The target is a DUF2442 domain-containing protein from the PVC group.

Target sequence: MDKLHDIEAVSFEGDCMRLVVDGTEHVFALQGISIRLLHASPEQRTNYEVSPSGYGIHWPAIDEDLSIDALLGVHHDLPRRASRATDPAR

Starting nanobody, numbered sequentially along the chain: QVKLEESGGGLVQAGRSLRLSCAASEHIDSILWVGWFRQAPGKERESVAVISNVLDRISYADSVKGRFTISRDNAKKTLYLQMNSLKPEDTAVYYCAAQYSPSSPELSWGQGTQVTVSS

The two are predicted to dock like this:
Amino acid sequence: MDKLHDIEAVSFEGDCMRLVVDGTEHVFALQGISIRLLHASPEQRTNYEVSPSGYGIHWPAIDEDLSIDALLGVHHDLPRRASRATDPAR
Amino acid sequence: QVKLEESGGGLVQAGRSLRLSCAASEHIDSILWVGWFRQAPGKERESVAVISNVLDRISYADSVKGRFTISRDNAKKTLYLQMNSLKPEDTAVYYCAAQYSPSSPELSWGQGTQVTVSS
């Protein structure tokens, strides 16, 4: 199985989650990402499992799952600005 | 950054309904998340309801589940909070807030709108 992402760091500071994915740092305010993580204890926050391919992170103690593609803004079912399947220039 | 303005607050009797609006200066379907928060006198600000665009997820505080509904009109750049079965404990200043980008944790906040629920 090919690796989708290299999740290099997952850390928490206050109400923010910091991720380093494929060498790039991303900071998410938990207020809009996960109320479960927002209110989780430090122990619950650090108790996570990264999928082998790097497609997601799971927190079993609070039953939270976050997709890396979702967090990076990759959309699977939305039309693109220059529709890929119907581009007449092809 | 995104500019947010709340409206629709007021004095209502318990058991009644109220709808809040939050007008945004930017498209609210392309930012990380947008949501409603509230702060009652002498209490900390708390999350009420959030639309997470990045996760394609809507979440509610336990205290409002089944009574409040968050929604948006992307064409009007407007976020809504429909508040049904209001209780005196829902009395607070209601704020909309958003995170635009993961490159900064800085949030955009509205000025707030007062909701007062009388028994």

All structures and binding effects described here are inferred by computation, not observed in experiments.

## Round 1: R57F

Q: What does R57F, in the binder's CDR2 loop, do to the starting design?

A: It is predicted to be beneficial, and becomes the running best. R57 forms a salt bridge with target E64, whereas F57 rests against target I33. Binder L55 also gains contact with target A70, while binder W33 loses target I33. Covering a hydrophobic side chain with an aromatic ring appears to be worth more here than the charge pair.

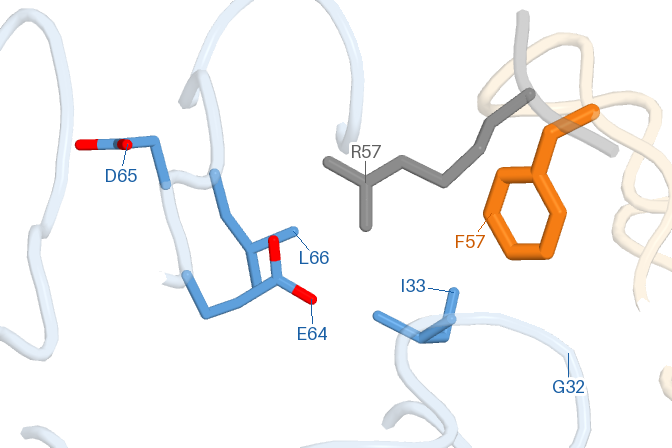
R57F, with the old side chain in gray, the new one in orange, and target residues including I33 and E64 in blue. These views use one predicted model apiece and draw its polar contacts as dashes; a bond that most other predictions lack is treated as absent in the text.

## Round 2: D56R and P105A

Q: How does the binder fare with D56R in CDR2 and P105A in CDR3?

A: The pair is expected to help, and both substitutions are carried forward. Position 56 has no stable contact with the target before or after, and A105 lies against target V27 just as the proline does. The contacts do not explain the gain, and neither substitution can be credited alone.

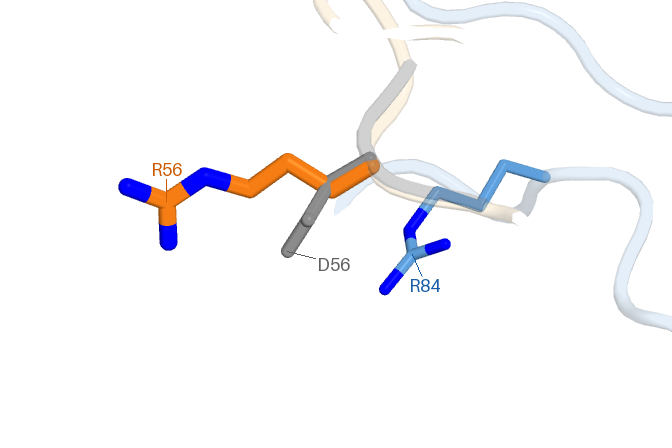
D56R and target R84, with the old binder superimposed on the new pose.

## Round 3: I58R

Q: What about placing another arginine in CDR2, with I58R?

A: This design is inferior by the score, so I58 stays. Neither side chain engages the target consistently, yet the binder's placement changes. The effect may be indirect, perhaps through the shape of CDR2.

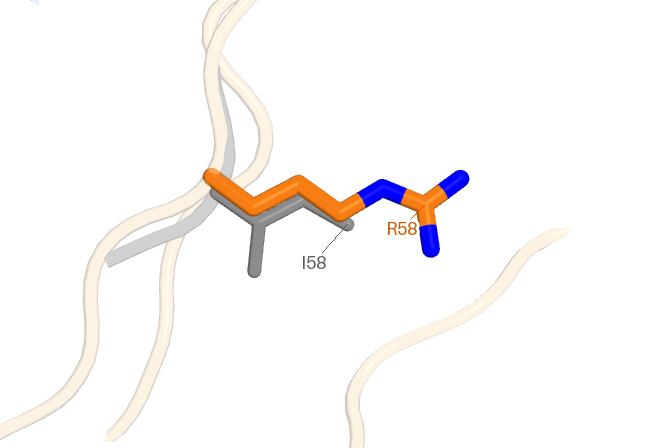
I58R, with no target residue near enough to be drawn.

## Round 4: F57K and S59V

Q: What happens when CDR2 takes both F57K and S59V?

A: The combination is predicted to be strongly deleterious and is dropped. K57 loses the ring's contact with target I33, while position 59 only grazes target I35 as either serine or valine. The binder moves, and although its V54 reaches target I33, its W33 loses a hydrogen bond to the backbone of target A29 and its L55 leaves target L71. Removing the ring is a plausible cause, but the two substitutions are not separated.

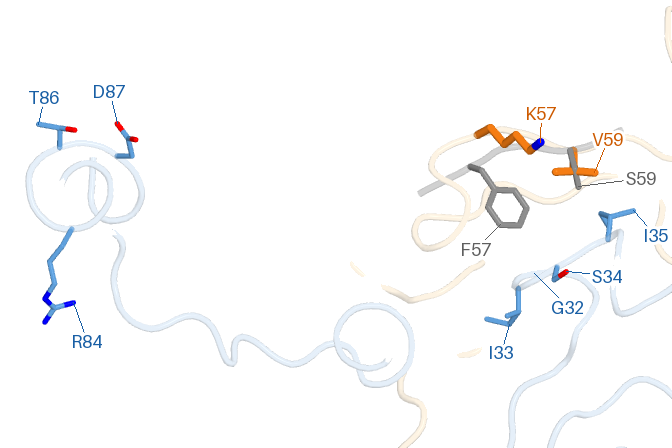
F57K and S59V, with target residues including G32, I33, S34 and I35.

## Round 5: L55K

Q: How does L55K, which puts a positive charge in CDR2, compare with the running best?

A: It is expected to hurt badly, and L55 is retained. The leucine touches target I33, A70 and L71, a hydrophobic patch spanning a loop and a helix. In a shifted pose, the lysine instead pairs with target E64 and leans on target L66. Binder W33 and V54 pick up target I33 and A70 respectively, but neither these contacts nor the salt bridge seem to replace the leucine's fit.

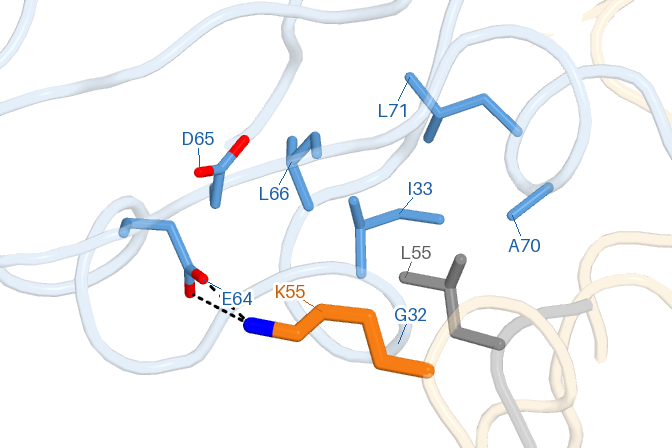
L55K, with target residues including I33, E64, L66, A70 and L71.

## Round 6: S52L

Q: What follows from S52L, a larger and nonpolar side chain in CDR2?

A: The substitution is predicted to be harmful and is not kept. S52 hydrogen-bonds to the backbone of target G32. A leucine side chain cannot do that, and only brushes target G32 and I33. The binder settles differently, making new contacts through its W33, S47 and V50, but its V54 and L55 both lose target L71, and L55 also loses target I33. A small polar group probably suits this close approach to a glycine.

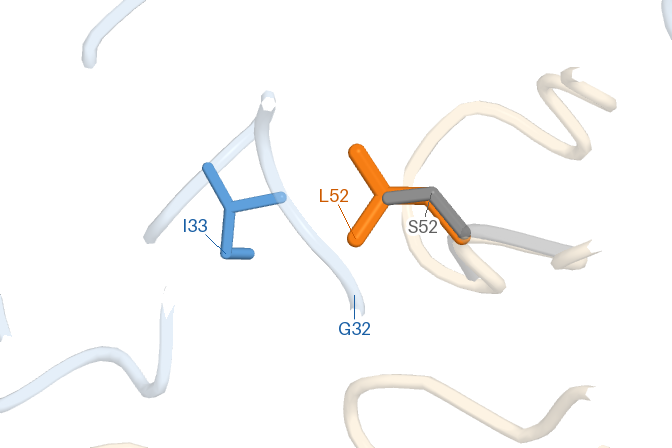
S52L beside target G32 and I33, with the old binder overlaid on the new pose.

## Round 7: V54F

Q: What is the effect of enlarging a CDR2 valine with V54F?

A: It is predicted to be roughly neutral, so the running best keeps V54. The valine contacts target L71, while the phenylalanine reaches target L72 and G73. Binder L32, V50 and R56 gain contacts with target I33, G32 and H75 respectively, but binder F57 comes away from target I33. The gains and losses may simply cancel.

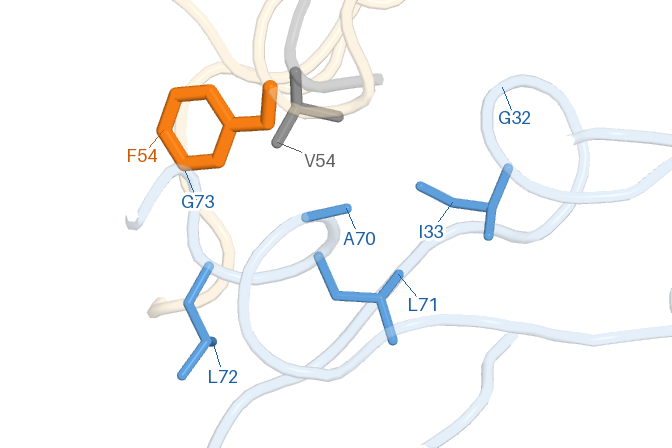
V54F, with target residues including L71, L72 and G73.

## Round 8: F57L

Q: How does the binder respond to F57L, which trades an aromatic side chain for an aliphatic one?

A: The result is far inferior by the score, and F57 remains. The leucine does not maintain the contact with target I33, and the binder changes position. Hydrophobicity alone seems insufficient, which suggests that the ring's reach or flat face matters.

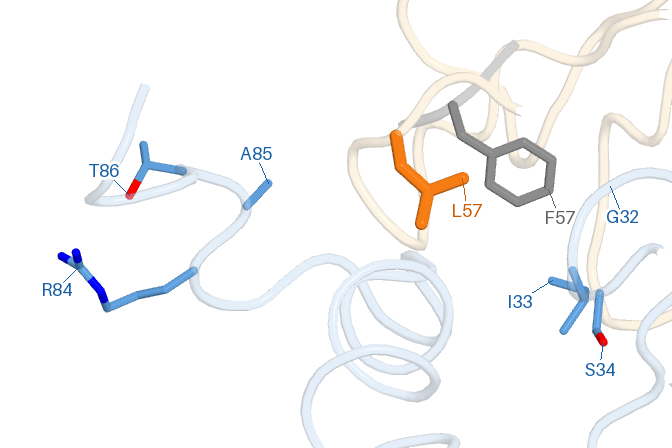
F57L, with target residues including G32, I33 and S34.

## Round 9: L55Y and P102G

Q: What comes of combining L55Y in CDR2 with P102G in CDR3?

A: Together they are expected to hurt, and neither is adopted. Y55 keeps the leucine's partners, adds target L66 and hydrogen-bonds to the backbone of target S67. P102 sits against target H26 and F28 and shares a backbone hydrogen bond with target V27, whereas G102 has only a hydrogen bond from its backbone to target H26.

As the pose changes, binder V54 trades target L71 for A70, binder F57 gains target G32, and binder W33 loses its hydrogen bond to target A29 and its contact with target Q31. Either the tyrosine's bulk or the glycine's flexibility and lost packing could be responsible.

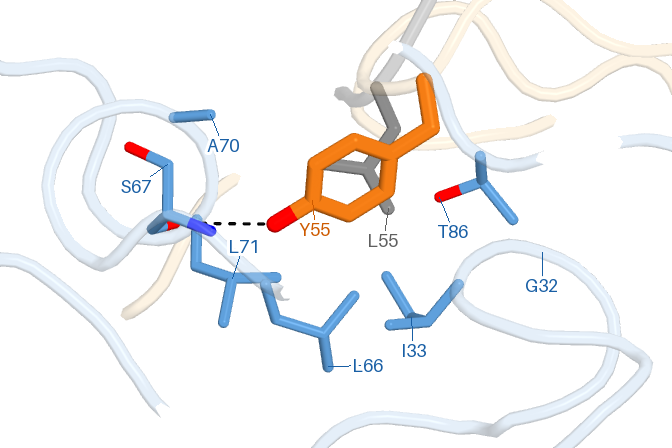
L55Y, with target residues including I33, L66, S67, A70 and L71.

## Round 10: P102A and L107N

Q: Where do P102A and L107N, both in CDR3, leave the design?

A: They are predicted to be severely harmful as a pair, and the running best is unchanged. Beforehand, P102 holds the target strand from H26 to F28, and L107 covers target A29. Afterward, the binder cannot be placed reliably, so there are no new contacts to interpret. This round alone cannot assign the blame.

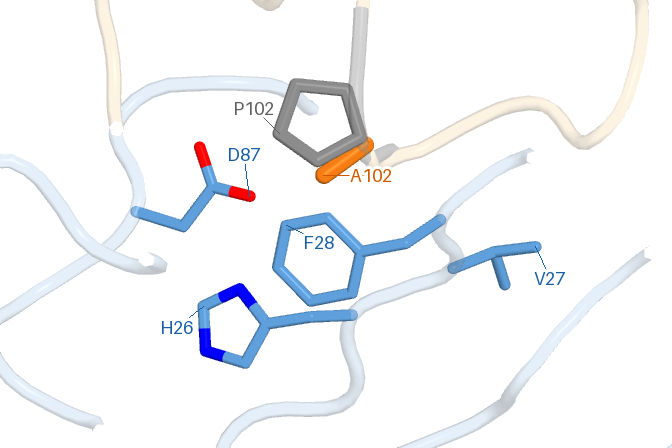
P102A, with target H26, V27, F28 and D87.

## Round 11: P102A

Q: And what does P102A do on its own?

A: It is predicted to be helpful, and joins the running best. A102 preserves the contacts with target H26 and F28 and the backbone hydrogen bond to target V27. Binder Q99 gains packing against target A29, and binder A105 against target C16. Without the proline ring, CDR3 may settle more closely along the strand. The comparison also implicates L107N in round 10, perhaps because a polar amide is a poor partner for target A29.

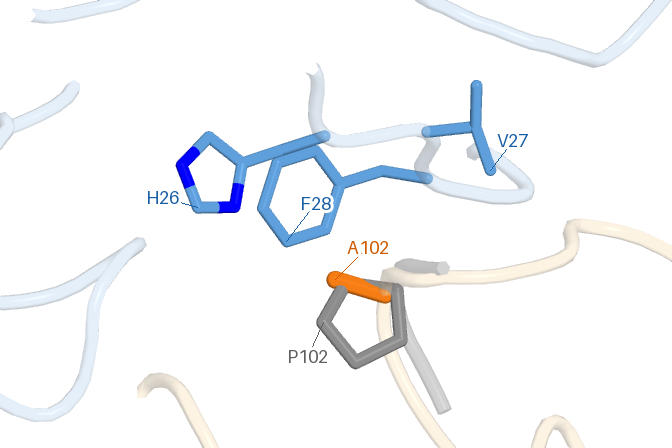
P102A beside target H26, V27 and F28.

## Round 12: A102I

Q: What if that same binder position grows, with A102I?

A: This is predicted to be highly deleterious, so A102 stays. The alanine fits against target H26 and F28, but the isoleucine variant has no dependable pose. A bulky side chain that branches next to the backbone may crowd those residues and obstruct the hydrogen bond to target V27.

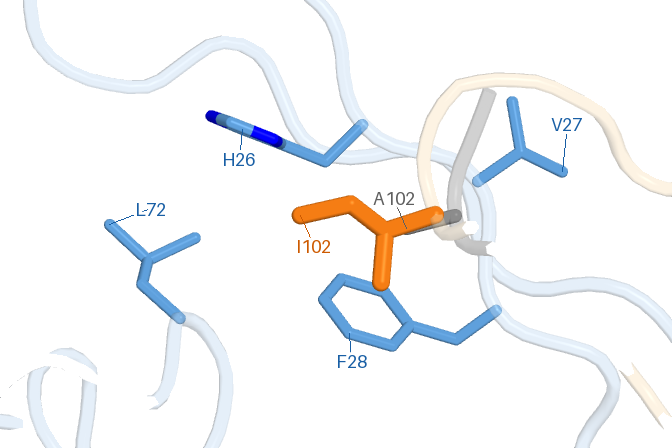
A102I, with target H26, V27, F28 and L72.

## Round 13: F57L

Q: How does F57L fare now that the binder carries A102?

A: Once more it is expected to hurt greatly, and it is discarded. The phenylalanine touches target I33, while the leucine finds no lasting partner. Seeing this in two backgrounds strengthens the case for the ring.

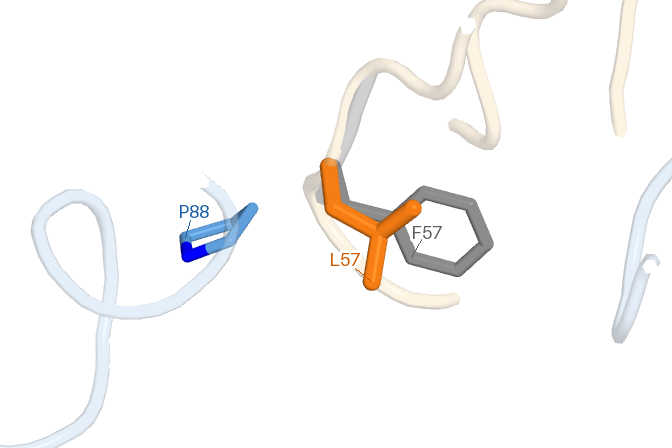
F57L and target P88, with the old binder superimposed on the new pose.

## Round 14: L55I

Q: What does swapping a CDR2 leucine for its isomer, L55I, bring?

A: By the score it is much inferior, and L55 is kept. Isoleucine retains target I33 but loses target A70 and L71. The binder shifts, parting its F57 from target I33 and undoing the packing of its Q99 against target A29. Since the isomers match in size, shape is the likely issue: leucine branches farther from the backbone, which may let it span loop and helix.

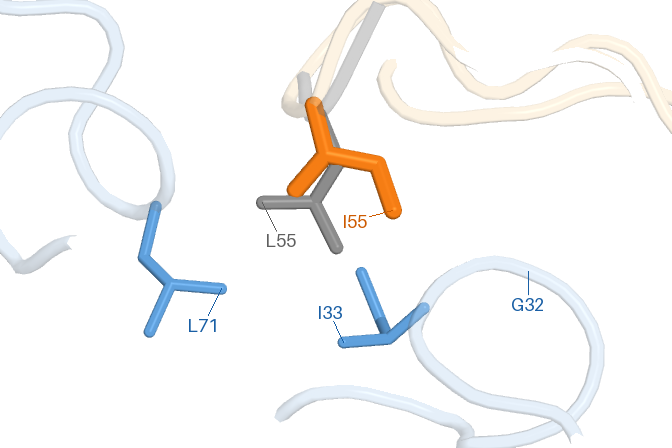
L55I with target G32, I33 and L71, the old binder overlaid on the new pose.

## Round 15: F57I

Q: How does isoleucine do at another CDR2 position, with F57I?

A: It is predicted to be very harmful, leaving F57 in place. The ring's contact with target I33 gives way to a complex too uncertain to read. Like leucine, isoleucine probably lacks the shape this site needs.

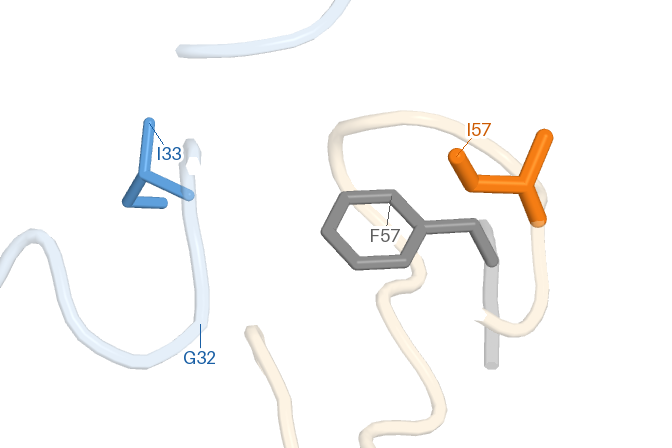
F57I beside target G32 and I33.

## Round 16: V50H

Q: What results from V50H, at the base of CDR2?

A: It is expected to hurt severely, and V50 is retained. The valine only skims target Q31 and G32, yet with histidine no trustworthy pose emerges. So light a contact does not explain the loss, though a larger polar ring may have no room at this spot.

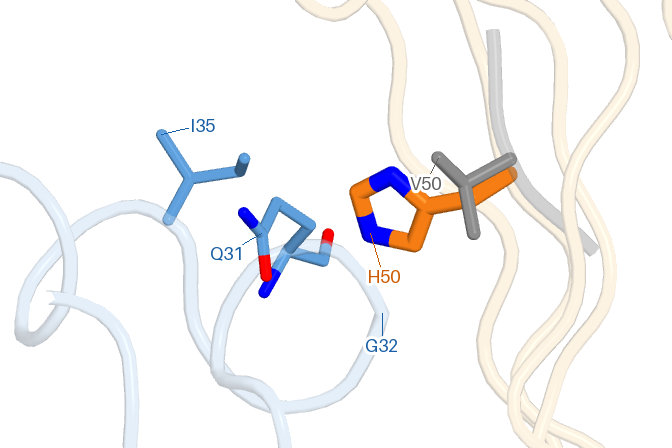
V50H, with target Q31, G32 and I35.

## The resulting design

The overall best carries D56R, R57F, P102A and P105A. It is far superior to the start by the score, and its interface is predicted with moderate confidence.

Final sequence: QVKLEESGGGLVQAGRSLRLSCAASEHIDSILWVGWFRQAPGKERESVAVISNVLRFISYADSVKGRFTISRDNAKKTLYLQMNSLKPEDTAVYYCAAQYSASSAELSWGQGTQVTVSS

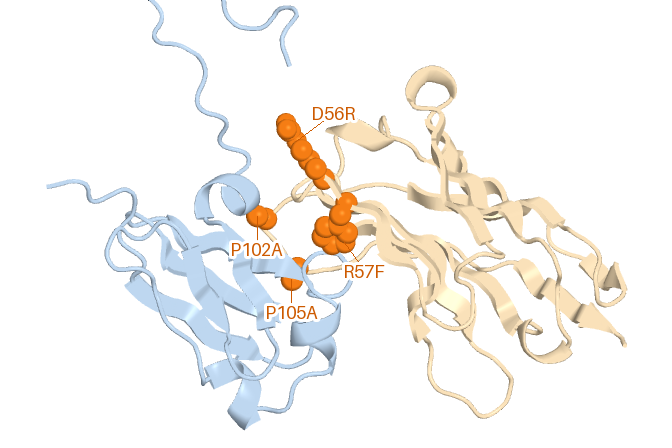
The final complex, with the target in pale blue, the binder in pale orange, and side chains that differ from the start as orange spheres.

## What the target wants

The predictions favor a binder that engages two neighboring surfaces. One is the target strand from H26 to A29, whose backbone hydrogen-bonds with binder W33, Q99 and A102, while binder L32, A105 and L107 add nonpolar packing. Alanine is the best residue tried at binder position 102, and leucine is preferred to asparagine at 107.

The other is the target loop from Q31 to I33, together with helical A70 and L71. Here the predictions favor a binder with phenylalanine at 57, leucine at 55, a small hydrogen-bonding serine at 52 and a compact valine at 50. Binder F37 contacts target Q31, and binder position 54 accepts valine or phenylalanine. Binder R56 and A105 arrive together, so their separate worth is unknown, and R56 ends up near the like charge of target R90.

The predictions argue against trading hydrophobic contact for a salt bridge to target E64, adding bulk at binder positions 50, 52 or 102, or placing arginine at 58. At binder positions 55 and 57, they favor a particular shape, and even the similar hydrophobic residues tried there are expected to hurt greatly.